Target, a DUF2383 domain-containing protein from the Terrabacteria group: MENQNLNILDEVNKGATMGMDAISFVSDKVVDSKFKGVLDTEYNKYKKISQRVNDLYDNYSDKEPHETNAMNKMMTWYGIQMKTMADDSTSKISELLMQGTNMGIIEGRRLLNQNSDIAPDVHNILNDFVTMQEDSVETLKKYL

Starting design, a 72-residue minibinder: SSENETPEEREERRERMRKRIIEMLDRLEEEIDNGGGLSKDLLEYLLNQIYEAADGDEELQERAESLLRRLQ

Predicted complex (target, then binder):
Amino acid sequence: MENQNLNILDEVNKGATMGMDAISFVSDKVVDSKFKGVLDTEYNKYKKISQRVNDLYDNYSDKEPHETNAMNKMMTWYGIQMKTMADDSTSKISELLMQGTNMGIIEGRRLLNQNSDIAPDVHNILNDFVTMQEDSVETLKKYL
Amino acid sequence: SSENETPEEREERRERMRKRIIEMLDRLEEEIDNGGGLSKDLLEYLLNQIYEAADGDEELQERAESLLRRLQ
């Protein structure tokens, strides 16, 4: 039970830091000022989730929550560079971010469905992370 | 599509692609030099992808091949 709480917090923090990384990796390609502001807001949403995980993690461990590992970060960076090589339009960037966000929704929903006996505060962070990503998809699709 | 693209717009797009290929090659070279976390197989895969993306740029293709040879 205690290990499941830590595992969920680690997965949320990995997802949140991956979201922040993906936005950072596309930020130099964004020319539209309105879309840039949208991405800044989305980055801060991921950052706040990660901050909440860090605050809560102290109740379960003296260690830091896990973040996106170095290999996944590098593969995300290379993937983004390759996929934006011929087309770095706002529409393409939004598509790529939506793809990653939808994967995060799927994984977060799977964790909610499969872990019904986790602590209420851990459940709330996980649910808020899923809801935040669902809202992000609704925002991003306007830029397709 | 790009069929209404001016020659100046085409050159700018080509230069953006070139800069990205250079950045990817710079990072892969650092991985090879410093023994980073990427496996030899993954490095070879990425370098081959970059080689194909650099089609038409002999200098960048030769750089990708040079890095591939260093993995031997």

The site is largely helical and rich in methionine. It comprises target Met71, Met74, Met75, Trp77, Tyr78, Ile80, Gln81, Met82 and Thr84, the loop residues Met85, Ala86 and Asp88, and Lys29 from another helix. The binder faces it with helices 1 and 2 and the loop between them. All structures and binding outcomes here are computer predictions, not measurements. Every replacement is in the binder, and each mutant is built on and compared with the incumbent, the best design so far.

## Mutant 1: Arg27Lys and Gln49Asn

Arg27 in helix 1 lies against target Trp77, and Gln49 in helix 2 against target Met82. With both replaced, predicted binding is stronger, and this mutant becomes the incumbent. Lys27 reaches Met74 as well as Trp77, while Asn49 trades the Met82 contact for a hydrogen bond to Tyr78. Nearby, binder Arg20 gains Gln81 and Met85, Leu28 shifts from Tyr78 to Met74, and Glu23 leaves Trp77. Either replacement, or both, could account for the gain.

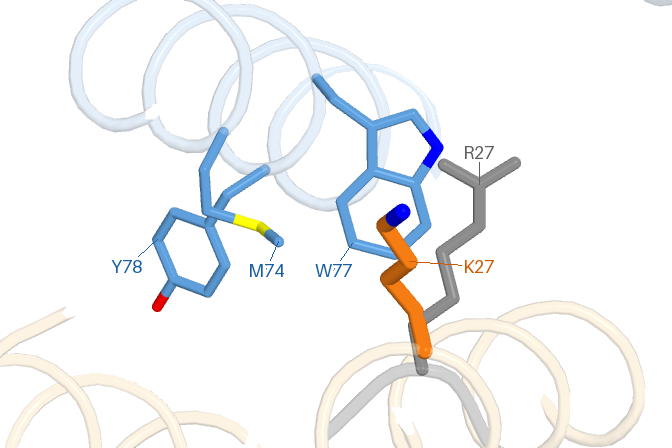
Arg27Lys beside target Met74, Trp77 and Tyr78, with the old side chain in gray, the new in orange and target residues in blue. Only one of the repeated predictions is pictured each time, with dashes for its possible hydrogen bonds; the description keeps to bonds found in a majority of the models.

## Mutant 2: Met24Leu

Met24, in helix 1, nestles among target Trp77, Tyr78, Gln81 and Met82. Leucine here is predicted to diminish binding, and the mutant cannot be placed reliably on the target. Since both residues are hydrophobic, shape is the likely issue: a shorter, branched chain may not fit where flexible methionine does.

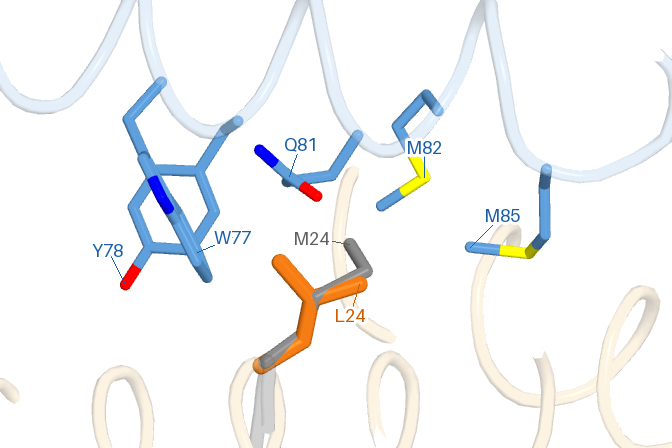
Met24Leu with target Trp77, Tyr78, Gln81, Met82 and Met85.

## Mutant 3: Leu28Trp

Leu28, a turn further along helix 1, touches target Met74. Predicted binding is much weaker with tryptophan. No dependable bound structure emerges, possibly because the indole ring is too bulky for this space.

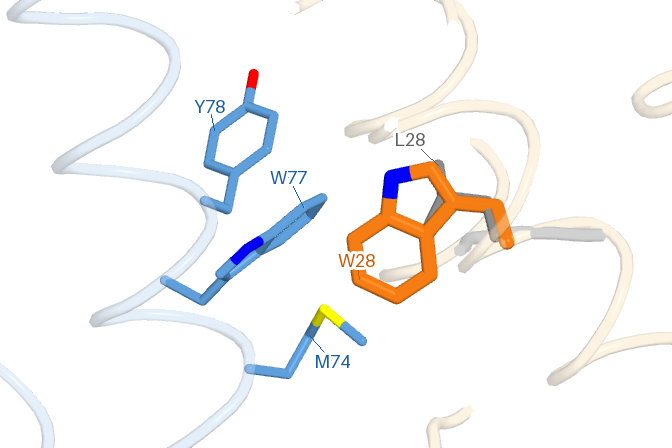
Leu28Trp, overlaid on the earlier design's pose, with target Met74, Trp77 and Tyr78.

## Mutant 4: Arg20Tyr

Arg20 in helix 1 forms a salt bridge with target Asp88 and rests against Gln81, Met85 and the like-charged Lys29. The replacement is predicted to diminish binding sharply, leaving the arrangement of the complex uncertain. Tyrosine lacks arginine's charge and flexible reach, and either loss could matter.

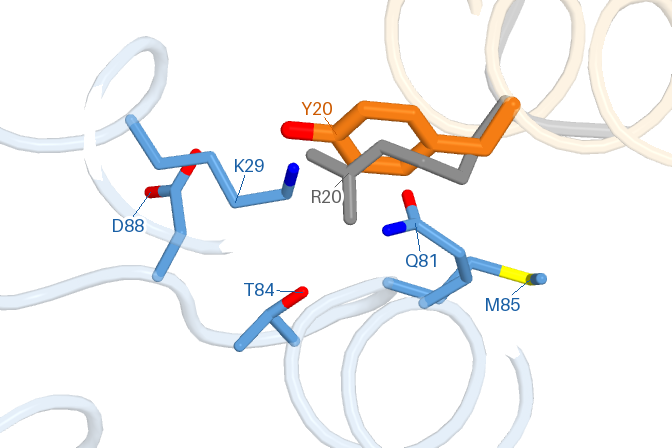
Arg20Tyr, overlaid on the earlier design's pose, with target Lys29, Gln81, Thr84, Met85 and Asp88.

## Mutant 5: Met17Ile

Met17 in helix 1 contacts the target's loop residue Met85. Isoleucine is predicted to boost binding and is carried forward in the new incumbent. It touches the same residue, so the contacts do not explain the gain, though a compact, less mobile side chain may sit more snugly.

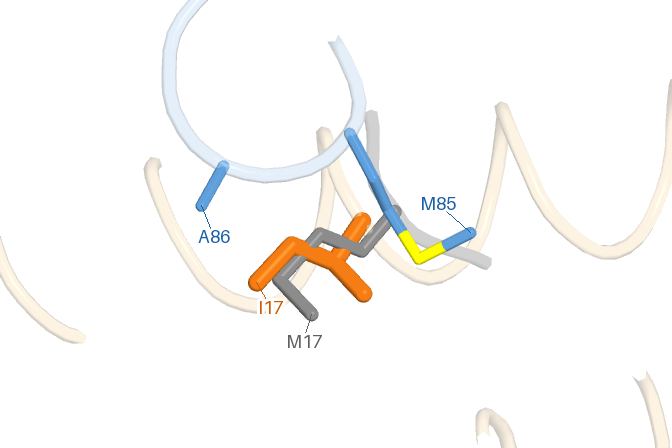
Met17Ile beside target Met85 and Ala86.

## Mutant 6: Arg20Asp

In this incumbent, Arg20 hydrogen-bonds to the backbones of target Gln81 and Thr84 and to the Thr84 side chain, while retaining its Asp88 salt bridge and its contacts with Lys29 and Met85. With aspartate, predicted binding is far weaker, and no trustworthy pose is found. Although a negative charge might suit Lys29, aspartate is short, cannot donate those hydrogen bonds and would probably repel Asp88.

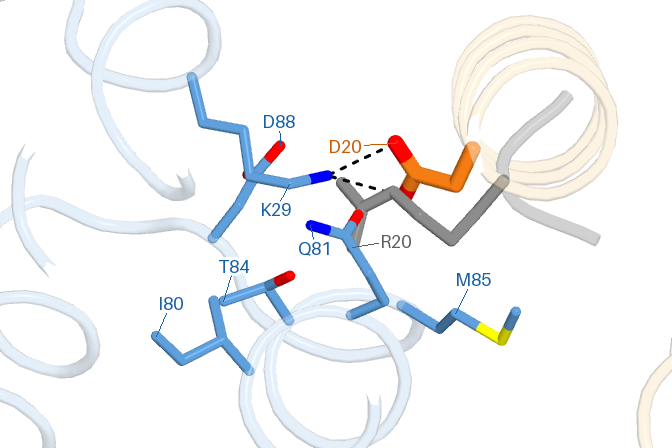
Arg20Asp with target Lys29, Ile80, Gln81, Thr84, Met85 and Asp88.

## Mutant 7: Arg16Val and Leu42Ala

Arg16 in helix 1 only grazes target Ala86, and Leu42 in helix 2 lightly brushes target Met71 and Met75. Together the replacements are predicted to diminish binding greatly. The mutant has no well-defined placement, and such faint contacts hardly explain the loss. Valine's poor fit to helices or the smaller hydrophobic surface of alanine could contribute.

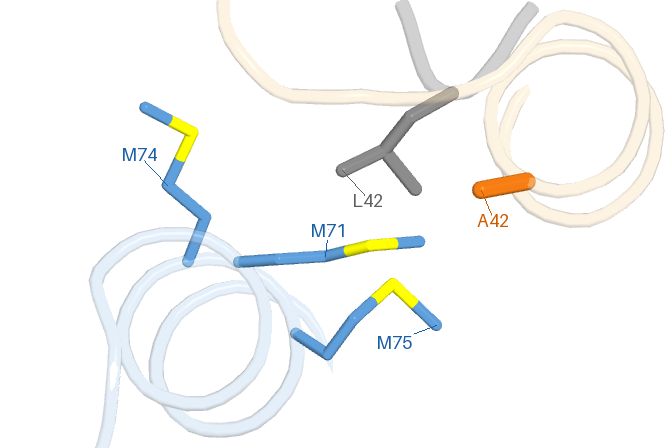
Leu42Ala with target Met71, Met74 and Met75.

## Mutant 8: Met24Arg and Ile50Phe

Met24 sits among target Trp77, Tyr78, Gln81 and Met82, whereas Ile50 in helix 2 just reaches Tyr78. Predicted binding is much weaker for this pair, and the bound geometry is unresolved. Arginine would put a charge into a mostly nonpolar patch, and phenylalanine may crowd its neighbors, but their effects cannot be separated.

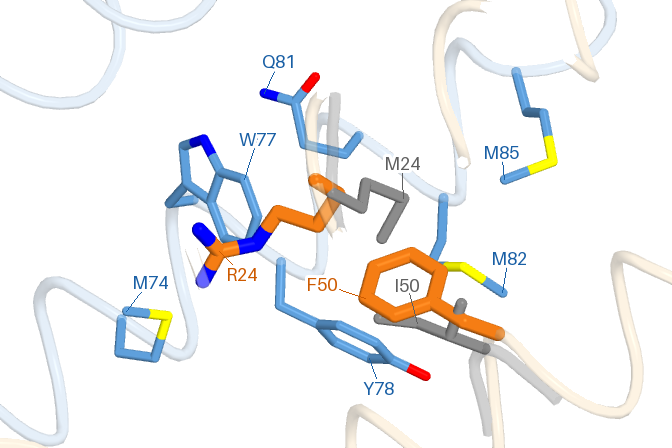
Met24Arg and Ile50Phe, overlaid on the earlier design's pose, with target Met74, Trp77, Tyr78, Gln81, Met82 and Met85.

## Mutant 9: Ile17Tyr and Tyr45Met

Ile17 rests on target Met85, and Tyr45 in helix 2 has no consistent target partner. This combination gives weaker predicted binding. Tyr17 keeps the Met85 contact, Met45 skims Met75, and binder Met24, Leu42 and Leu46 add contacts with target methionines. However, Arg20 loses Gln81, including the backbone hydrogen bond, and its bond to the Thr84 side chain. That disruption may outweigh the added packing, whichever replacement causes it.

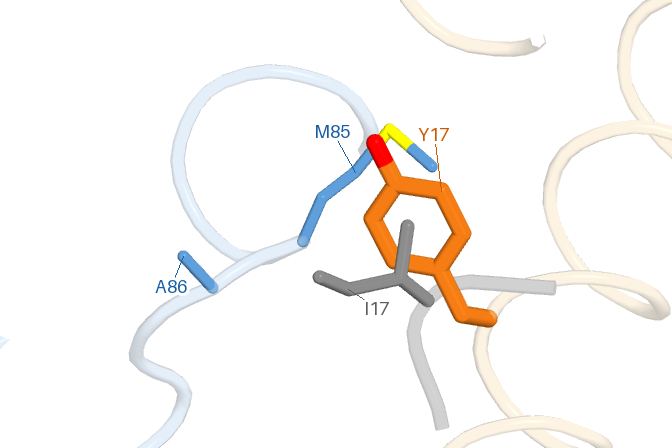
Ile17Tyr beside target Met85 and Ala86.

## Mutant 10: Leu46Met

Leu46 in helix 2 lies against target Met74 and Tyr78. Methionine is predicted to boost binding substantially, making this mutant the incumbent. Met46 keeps both partners and adds Met75, which binder Leu42 now also engages, although binder Leu38 loses touch with target Ala70. The longer, unbranched chain probably fits more fully among the target's own methionines.

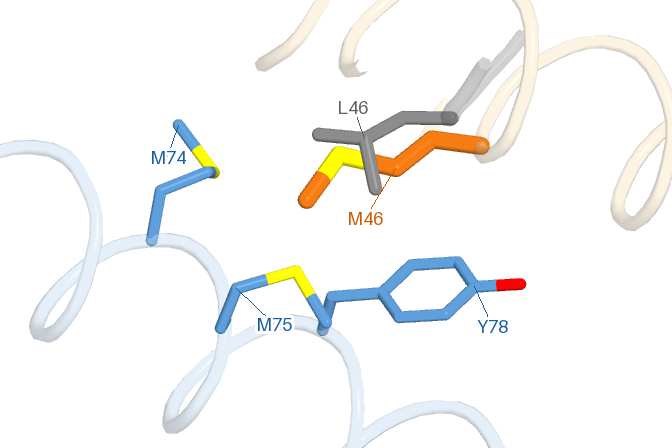
Leu46Met with target Met74, Met75 and Tyr78.

## Mutant 11: Tyr45Leu

Tyr45 now leans on target Tyr78. With leucine, predicted binding is essentially unchanged, and the incumbent stays. Leu45 makes only glancing contact with Tyr78, suggesting that the contact between the two rings contributes little.

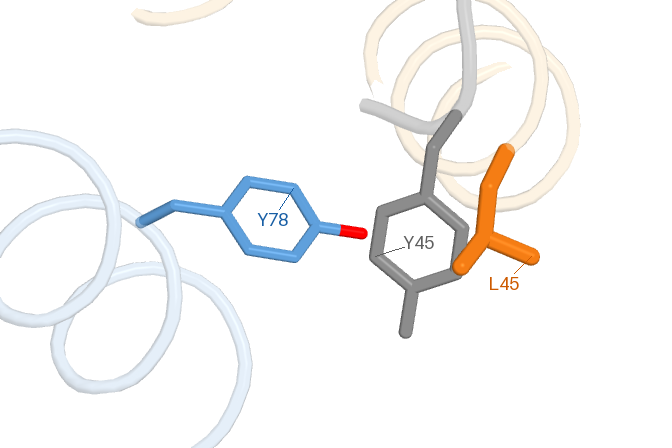
Tyr45Leu beside target Tyr78.

## Mutant 12: Arg20His

Arg20 still hydrogen-bonds to target Gln81 and Thr84 and touches Lys29 and Met85, though it no longer bridges to Asp88. Histidine is predicted to diminish binding. It keeps Met85 and forms a hydrogen bond to Lys29, but loses the bonds to Gln81 and Thr84. The new bond seems to compensate only partly for its shorter reach.

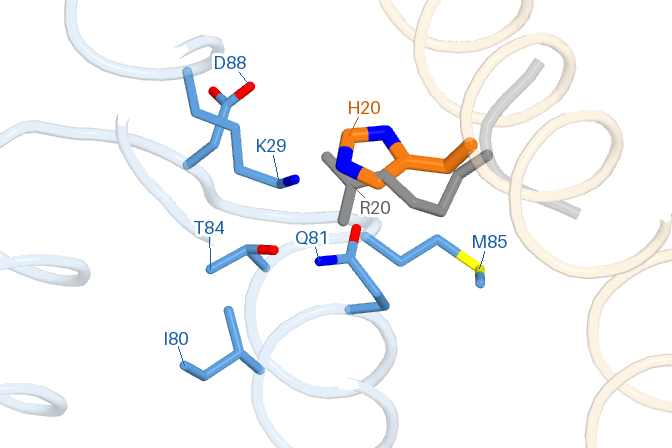
Arg20His with target Lys29, Ile80, Gln81, Thr84, Met85 and Asp88.

## Mutant 13: Glu31Pro and Asn49Ser

Glu31 in helix 1 contacts target Met74, and Asn49 hydrogen-bonds to target Tyr78. Predicted binding is weaker when both are replaced. Ser49 preserves the hydrogen bond and lies against Tyr78, while Pro31 scarcely reaches Met74 and binder Lys27 loses that residue. Proline may distort the helix and loosen the packing around Met74, although serine cannot be ruled out as a cause.

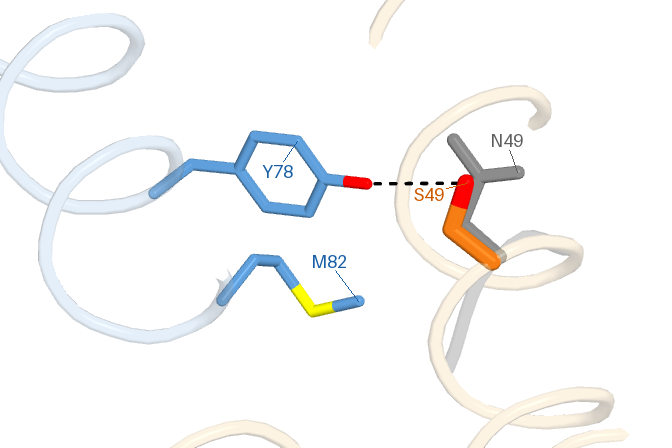
Asn49Ser with target Tyr78 and Met82.

## Mutant 14: Arg20Tyr

Tyrosine is tried again, now in the background containing Ile17 and Met46, where Arg20 hydrogen-bonds to target Gln81 and Thr84. Once more, predicted binding is far weaker. This time a pose is available: Tyr20 touches Lys29, Thr84 and Met85 and hydrogen-bonds to Asp88, while binder Arg16 gains a salt bridge to Asp88 and Met24 gains Met85. These additions apparently cannot substitute for the lost bonds to Gln81 and Thr84.

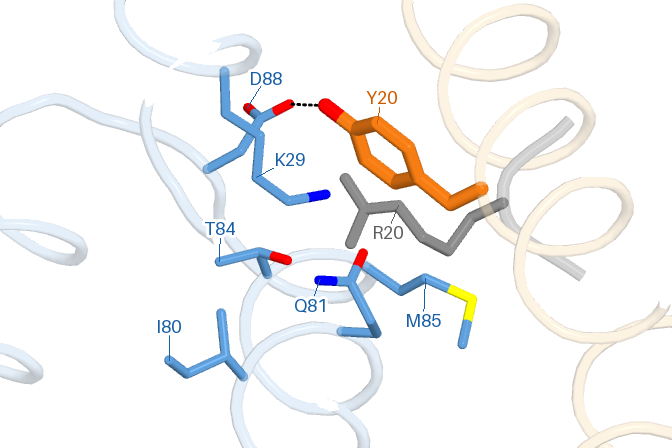
Arg20Tyr with target Lys29, Ile80, Gln81, Thr84, Met85 and Asp88.

## Mutant 15: Arg20Ser and Ala53Tyr

Arg20 bonds to target Gln81 and Thr84, and Ala53 in helix 2 sits against target Met85. The pair is predicted to diminish binding severely. Ser20 retains only faint contact with Lys29 and Met85, Tyr53 spans Met82 and Met85, and binder Arg16 again pairs with Asp88. Losing arginine's hydrogen bonds would fit the other results at position 20, but the effect of Tyr53 alone is unknown.

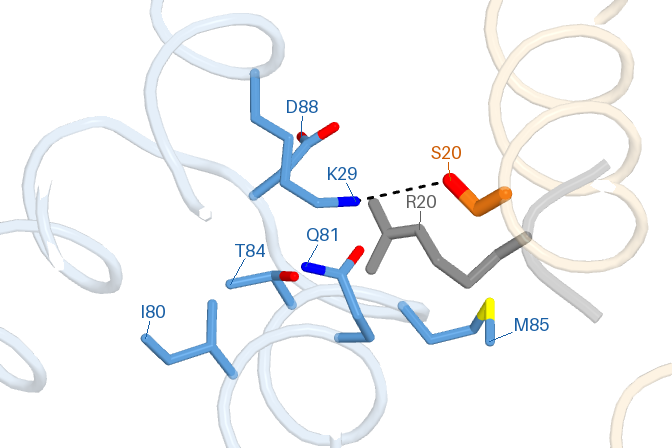
Arg20Ser with target Lys29, Ile80, Gln81, Thr84, Met85 and Asp88.

## Mutant 16: Lys27Trp

Lys27 lies across target Met74 and Trp77. Tryptophan makes predicted binding much weaker. It touches the same residues, so the contacts offer no explanation. A slender, positively charged chain, such as lysine or the original arginine, may suit the surface of Trp77 better than a rigid ring.

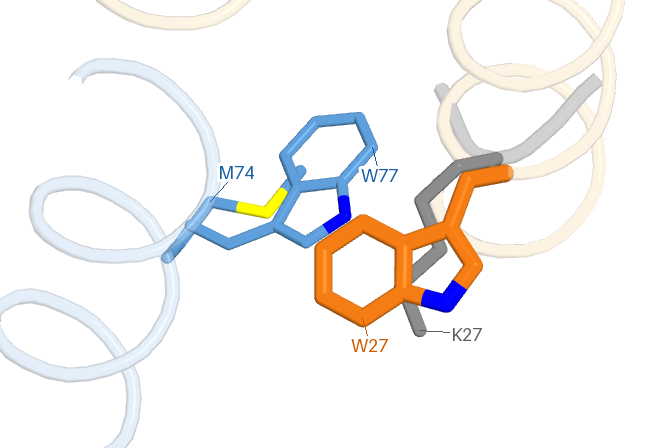
Lys27Trp with target Met74 and Trp77.

## Final design and requirements of the site

The best design is mutant 10, which carries Met17Ile, Arg27Lys, Leu46Met and Gln49Asn. Its interface is modelled with confidence, and its predicted binding is far stronger than that of the starting design.

Final sequence: SSENETPEEREERRERIRKRIIEMLDKLEEEIDNGGGLSKDLLEYMLNNIYEAADGDEELQERAESLLRRLQ

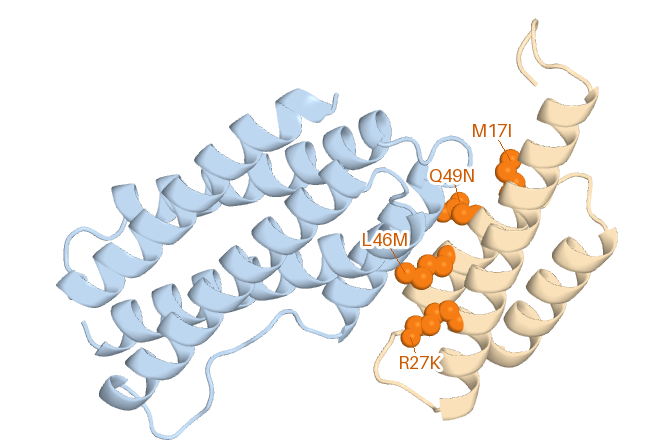
The final complex, with the target in pale blue, the binder in pale orange and side chains that differ from the start as orange spheres.

The predictions favor flexible, unbranched hydrophobic side chains at the heart of this interface. Binder Met24 fits among target Trp77, Tyr78, Gln81 and Met82, and binder Met46 against Met74, Met75 and Tyr78; methionine outperforms leucine at both positions. They also favor arginine at binder position 20, probably because it is long enough to donate hydrogen bonds to target Gln81 and Thr84.

Around these positions, the favored design covers target Met85 with Ile17, Ile21 and Ala53, and the Met71, Met74 and Met75 patch with Glu31, Leu38 and Leu42. Lys27 over target Trp77 and Asn49 bonded to target Tyr78 are favored as a pair, while binder position 45 accepts tyrosine or leucine.

The changes to avoid are tryptophan at binder position 27 or 28, leucine at 24, and tyrosine, aspartate or histidine at 20. Arginine at 24, proline at 31 and alanine at 42 are suspect, but appear only alongside other replacements. Extra contacts elsewhere do not rescue predicted binding in the mutants that disturb the hydrogen bonds of Arg20.